# A helical minibinder on the strand surface of a BACON domain-containing protein

The binder covers a surface made mostly of β-strands, with loops at its margins, on a BACON domain-containing protein from a Cyclobacteriaceae bacterium. Small, polar and aliphatic side chains make up most of this patch. All structures and outcomes here are computational predictions, and none has been tested experimentally.

Target sequence: MKIHFFSETRFTRIVLTYMLIALASTFSRCSSGDEPTANKPRKVRYEITGNFSGTFTVVYTALTGGSRVENNVPIGWSMEMDYPASTLSISIGAQASTLGSPGQTAVIRIYVNEKQVKSSQGIAGSLGEIVIPTIAYSF

Starting binder sequence: ELEKLLLKLFKNFFIQTMNRFIDALAAPGAKPDGGGGPPPPIEDQAREFAKTRKKNYKILRKILKKIKKKKKKK

A model of the two together, with the target as the first chain:
């Protein structure tokens, strides 16, 4: 019996290579400071809505600058956080932890200071799997 | 049971790649110095990441479909 993991391993290596290249290309410096907003926290709310019957794994920007993982998140989940001004951008993605039914939907939204700034929709595939495309917002 | 394992592997891959993606977006000084054009907006980077996730799900779907066919022969 041959293990065909190297097909998955190649794909994983390719994705890691793209992520490494993207990391290298993000090195930069910005010197233009127009309005001093650095002391004002931003109230951000993440929200997942829809009719997907399963649960999600959610990953989003932590207050400390890394990422935070929430497991077994149901439809109707929301989270409100006050990001410090040192946080330059935020991102959130969600992926099914369990299967639902084909054709079910879910929408993930980012609100900044009570105003919706981004949204993303996923539609469950023929196996009941759903992926909500990752979205991001720069302050 | 194999379905659950595949979903768990896909979840772990998603978490790993999201961690690296978010860390890269949060890094200070995101624009290159002395460069050509400015770096792409983070929305474009998120969109490219989402395309990769969709690709991975296509592979998962193909594998699960083959497993379902084998189960039906029982």
């Amino acid at each position: 019996m041959k293990i065909h993991f190297f097909s998955e391993t190649r794909f994983t290596r390719i994705v890691l290579t793209y992520m490494l290249i993207a990391l290298a290309s993000t090195f930069s410096r910005c010197s233009s400071g127009d309005e001093p907003t650095a002391n004002k926290p931003r109230k951000v709310r993440y929200e997942i809505t829809g009719n997907f019957s399963g649960t999600f794994t959610v990953v989003y920007t932590a207050l400390t600058g890394g990422s935070r993982v929430e497991n077994n998140v149901p439809i109707g989940w929301s989270m409100e956080m006050d990001y410090p001004a040192s946080t330059l951008s935020i991102s959130i993605g969600a992926q099914a932890s369990t299967l639902g039914s084909p054709g079910q939907t879910a929408v993930i939204r980012i609100y900044v200071n009570e105003k919706q700034v981004k949204s993303s929709q996923g539609i469950a595939g023929s196996l009941g799997e759903i992926v909500i495309p990752t979205i991001a917002y720069s302050f | 049971e194999l379905e659950k394992l595949l979903l768990k592997l896909f979840k772990n891959f998603f978490i790993q790649t999201m961690n690296r993606f978010i860390d890269a977006l949060a890094a200070p000084g995101a624009k290159p110095d002395g460069g050509g054009g400015p770096p792409p907006p983070i929305e474009d980077q998120a969109r490219e990441f989402a395309k990769t996730r969709k690709k991975n799900y296509k592979i998962l779907r193909k594998i699960l479909k083959k497993i379902k066919k084998k189960k039906k022969k029982k």

The 74-residue binder engages the target through two helices. Helix 1 lies across target T57, V59 and G93 to Q95, while helix 2 follows the target stretch from L127 to S138. Each variant is made from, and compared with, the best design so far.

## Helix 2 and the target stretch from L127 to T134

The first variant combines F to E at position 13, R to K at position 61 and K to E at position 68, and the predicted effect is neutral. Binder K61 keeps the arginine's salt bridge to target E129, as suits another positive side chain. Binder E68 only grazes target L127, position 13 stays off the target, and the binder settles somewhat differently. The starting design is kept.

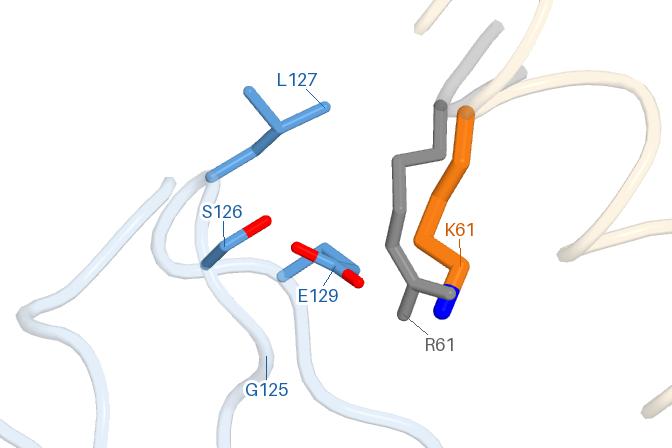
R to K at binder position 61 near target L127 and E129, with the old side chain gray, the new one orange and target residues blue. Each close-up shows one of several predicted models, with close polar atoms joined by dashes; the text follows the consensus of the predictions, so the two can differ.

Changing K to T at position 54 is predicted to be harmless, but no improvement. Neither residue holds a lasting contact with the target. The binder moves, and its Y57 loses a hydrogen bond to target Q95 without evident cost. The change is not retained.

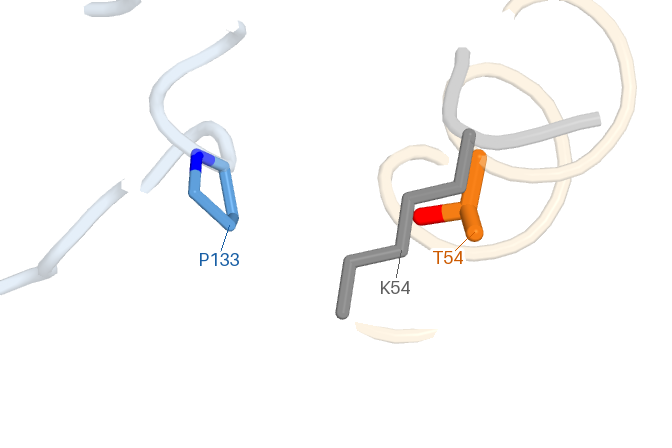
K to T at binder position 54, with target P133.

With I to Y at position 22, L to A at position 25 and R to L at position 61, the predicted effect is strongly negative, and the variant is dropped. The binder can no longer be placed reliably. Its I22 had nestled among target V59 to T61, G66 and S67, where tyrosine may be too bulky, and leucine cannot replace the salt bridge to target E129. Binder L25 had also reached target S89, so no single change can be blamed.

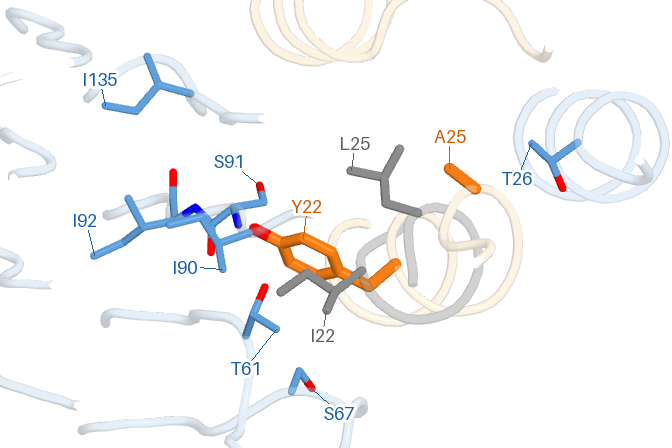
I to Y at binder position 22 and L to A at position 25, laid onto the earlier pose near target T61, S67 and S91.

Predicted affinity increases with R to Q at position 53 and I to L at position 59, and both are carried forward. Binder R53 had hydrogen-bonded to target T134 and the backbone of A94 and I132. Q53 concentrates on T134, including its backbone, and binder Y57 gains contact with target I130. A neutral amide may suit this uncharged site better than arginine, although position 59, which is off the target, could contribute.

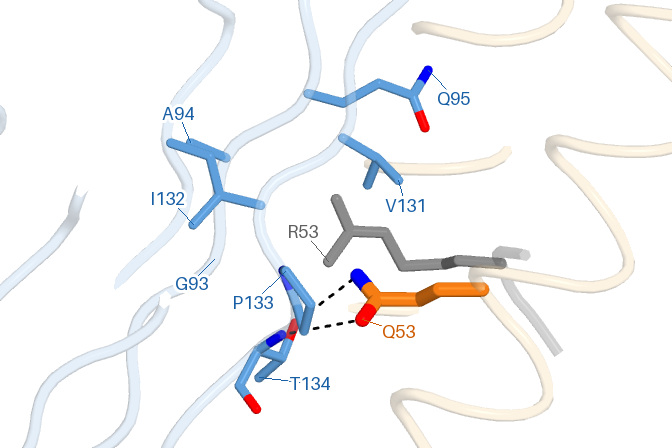
R to Q at binder position 53, among target A94, I132 and T134.

## The interface near target L99 and A136

Together, L to M at position 7, P to A at position 28 and K to E at position 31 leave predicted affinity about level and are not kept. Binder M7 rests against target L99 as leucine did, and the other two positions lie in a binder loop without persistent target contacts.

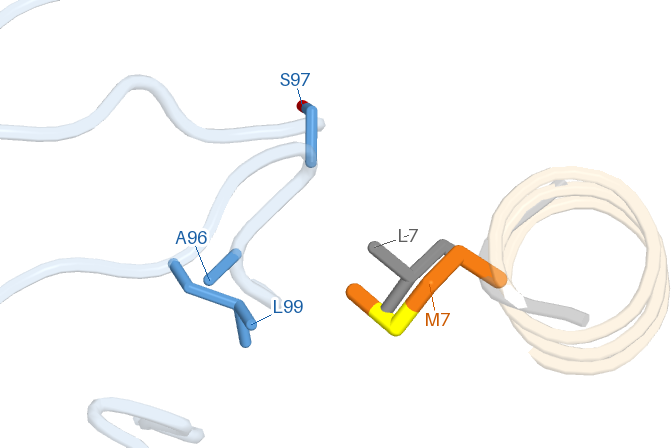
L to M at binder position 7, beside target S97 and L99.

The combination of L to M at position 7, I to V at position 15 and I to V at position 42 is computed to be favorable and becomes the best design so far. Binder M7 now reaches target T98 as well as L99. Binder V15 keeps target V69 but releases T57, while binder V42 keeps target A136 to S138 but releases S89. Binder Q53 gains a bond to the backbone of target I132. Since M7 brought no gain in the previous variant, the smaller valines may let the helices seat better, though neither is tested alone.

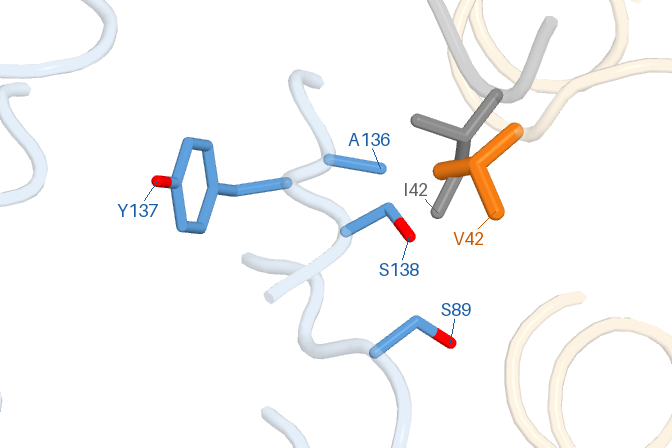
I to V at binder position 42, against target A136, Y137 and S138.

Changing F to E at position 49 is predicted to be harmful and is rejected. Glutamate still touches target T134, but binder Q53 loses its bond to target I132 and binder K65 leaves target L127. The aromatic ring probably covers the threonine better than a charged side chain does.

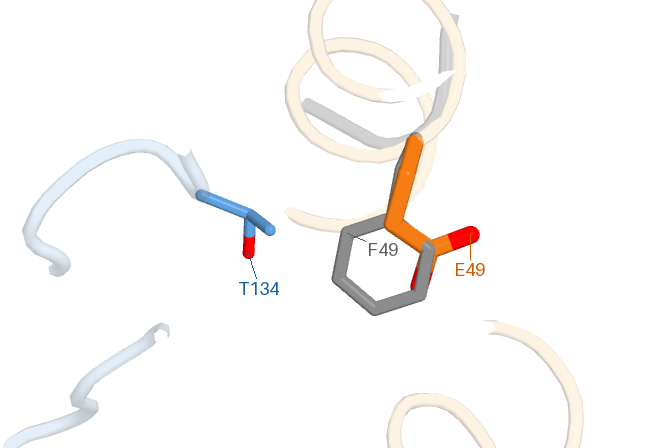
F to E at binder position 49 beside target T134, with the old binder laid onto the new pose.

Predicted affinity decreases sharply with V to T at position 42, E to M at position 43 and L to I at position 64. No dependable binding arrangement emerges, and the variant is discarded. Methionine cannot form the salt bridge from binder E43 to target K118, threonine adds polarity against target A136 to S138, and isoleucine reshapes the contact with target L127. Any of these could be responsible.

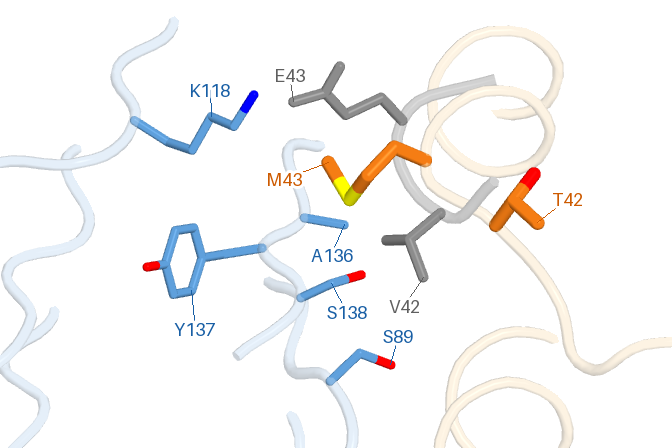
V to T at binder position 42 and E to M at position 43, near target K118 and A136 to S138.

For L to E at position 5, the predicted effect is positive, and the change is adopted. Neither side chain engages the target, so contacts do not explain the gain. Glutamate may simply suit an exposed site near the start of a helix.

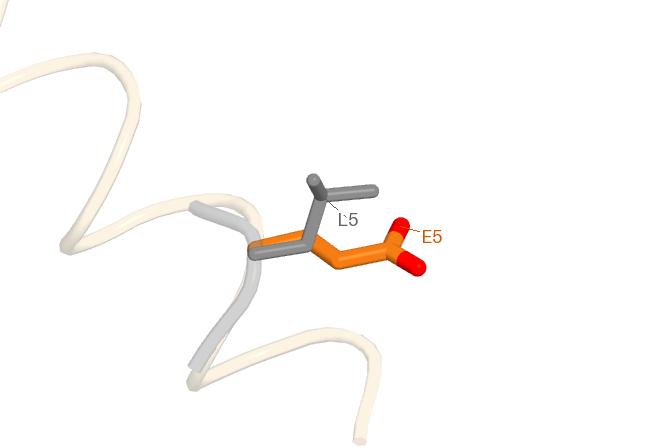
L to E at binder position 5, with no target residue close enough to be drawn.

## The end of helix 1

A variant with F to H at position 21, L to V at position 25 and D to S at position 33 is computed to be unfavorable and is set aside. Binder H21 trades the ring's contact with target T134 for a hydrogen bond to S91. Binder V25 forms a backbone hydrogen bond to target S89, which leucine had only brushed, and position 33 remains unengaged. Losses elsewhere, including binder V42 against target Y137, may outweigh the new bonds.

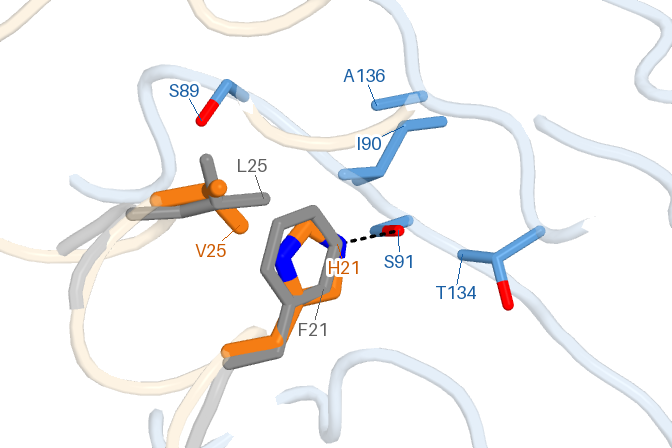
F to H at binder position 21 and L to V at position 25, near target S89, S91 and T134.

Changing A to E at position 26 has a negative predicted effect and is not retained. Alanine had no regular target contact, whereas glutamate meets target G65 and hydrogen-bonds to the backbone of G66. Binder I22 loses target V59 and binder L64 loses target L99, suggesting that the new polar contact comes at the expense of nonpolar ones.

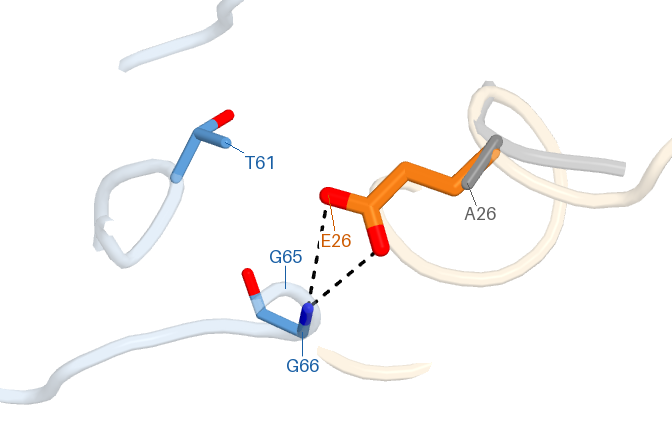
A to E at binder position 26 near target G65 and G66, with the old binder laid onto the new pose.

On its own, F to H at position 21 makes little difference to predicted affinity, so phenylalanine stays. Histidine again swaps target T134 for a bond to S91, apparently an even exchange. The earlier decline therefore probably involved the change at binder position 25 or 33, alone or in combination.

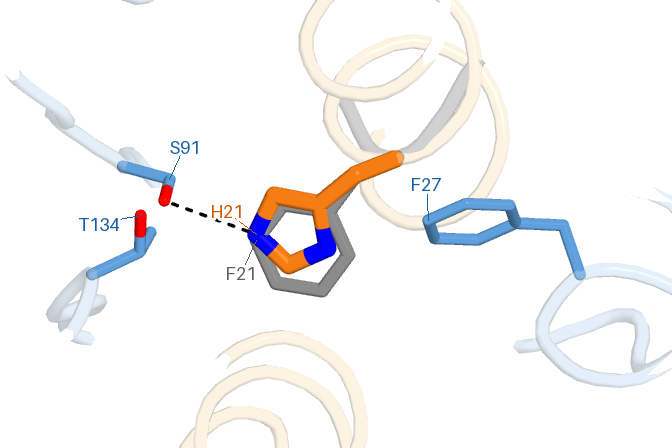
F to H at binder position 21 near target S91 and T134, with the old binder laid onto the new pose.

## The middle of both helices

Combining E to K at position 43, A to S at position 46 and A to P at position 50 is predicted to be very harmful, and none is kept. These positions lose their respective contacts with target K118, I135 and P133. The binder is displaced, and its V42 leaves target A136 and Y137. Lysine would be expected to repel target K118, and proline to disrupt helix 2, but the effects cannot be separated.

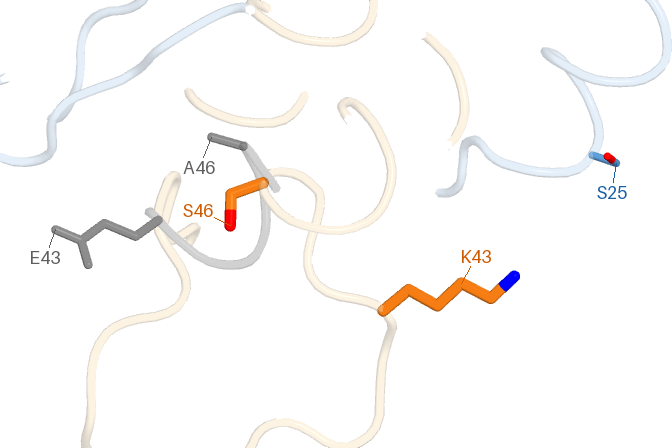
E to K at binder position 43 and A to S at position 46, with target S25 and the old binder laid onto the new pose.

The pair F to L at position 14 and F to Y at position 21 is computed to be strongly unfavorable and is rejected. The binder's placement becomes uncertain. Its F14 had lain over target G93, A94 and Q95, a shallow patch that a flat ring plausibly covers better than leucine. Binder position 21 accepts histidine, but the larger tyrosine may also be at fault.

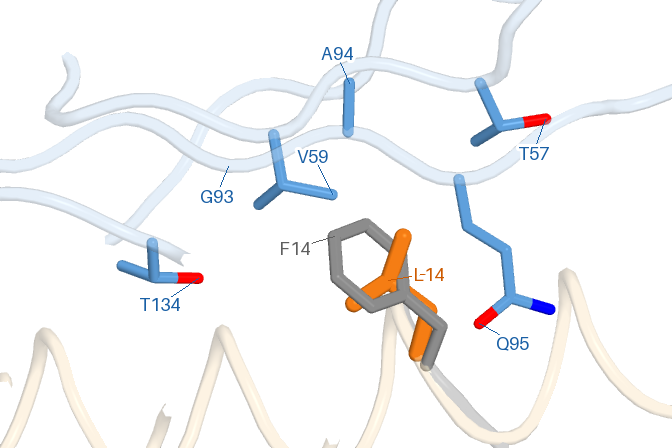
F to L at binder position 14, near target V59, G93, A94 and Q95.

With E to K at position 3, V to I at position 15 and F to Q at position 49, predicted affinity decreases, and the best design so far stands. Binder K3 loses a faint contact with target L99, and binder I15 exchanges target V59 for T57 while keeping V69. Binder Q49 still meets target T134. The result fits the earlier cost of a polar residue at position 49, without isolating it.

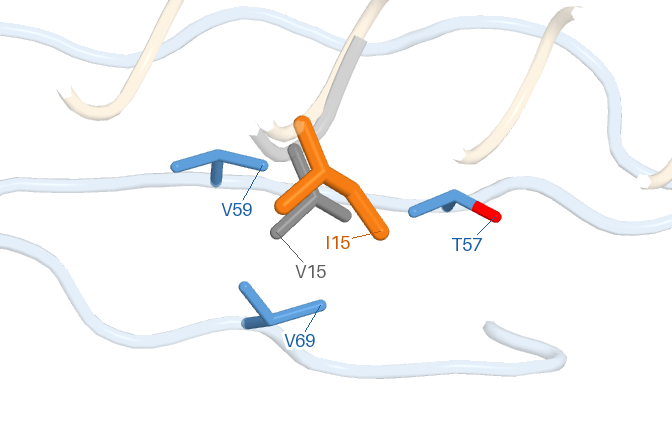
V to I at binder position 15 near target T57, V59 and V69, with the old binder laid onto the new pose.

Changing E to Q at position 3, A to Q at position 50 and Y to M at position 57 is predicted to be helpful, and all three are retained. Binder Q50 keeps target P133 and adds a hydrogen bond to the backbone of T134. Binder M57 gives up tyrosine's bond to target E129 but lies against Q95 as well as E129 to V131, perhaps because it is more flexible. Binder Q3, like glutamate, only skims target L99. The credit cannot be divided among them.

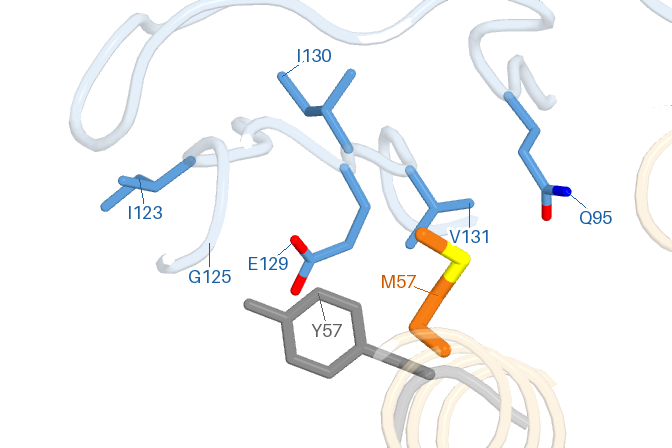
Y to M at binder position 57, among target Q95, E129, I130 and V131.

## The whole interface

This last variant is the best overall, with a confidently modelled interface and far higher predicted affinity than the starting design.

Final binder sequence: ELQKELMKLFKNFFVQTMNRFIDALAAPGAKPDGGGGPPPPVEDQAREFQKTQKKNMKLLRKILKKIKKKKKKK

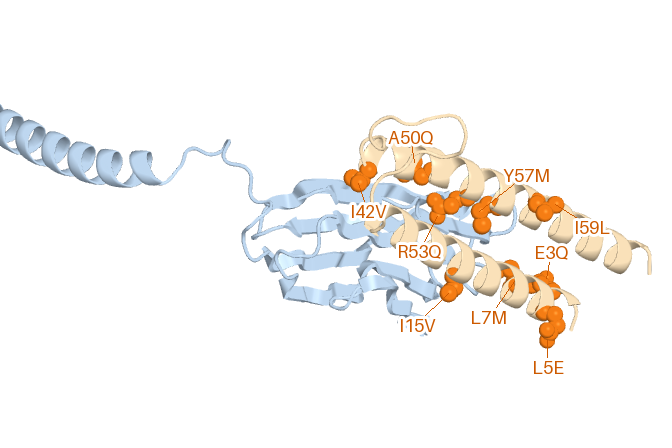
The final complex, with the target pale blue, the binder pale orange and side chains that differ from the start as orange spheres.

On helix 1, the predictions favor nonpolar binder side chains: M7 at target L99, the F14 ring over target G93 to Q95, and V15, M18 and I22 around target V59 and V69. Position 21 accepts phenylalanine or histidine, and exposed position 5 prefers glutamate to leucine.

On helix 2, they favor small nonpolar residues at binder positions 42 and 46, phenylalanine at 49, glutamines at 50 and 53 to bond with target T134, and methionine at 57. Binder E43 complements target K118, while a positive residue at binder position 61 complements target E129.

The predictions argue against glutamate at binder position 26 or 49. With less certainty, because these changes came in groups, they also argue against breaking either salt bridge, enlarging I22, removing the F14 ring or placing proline within helix 2.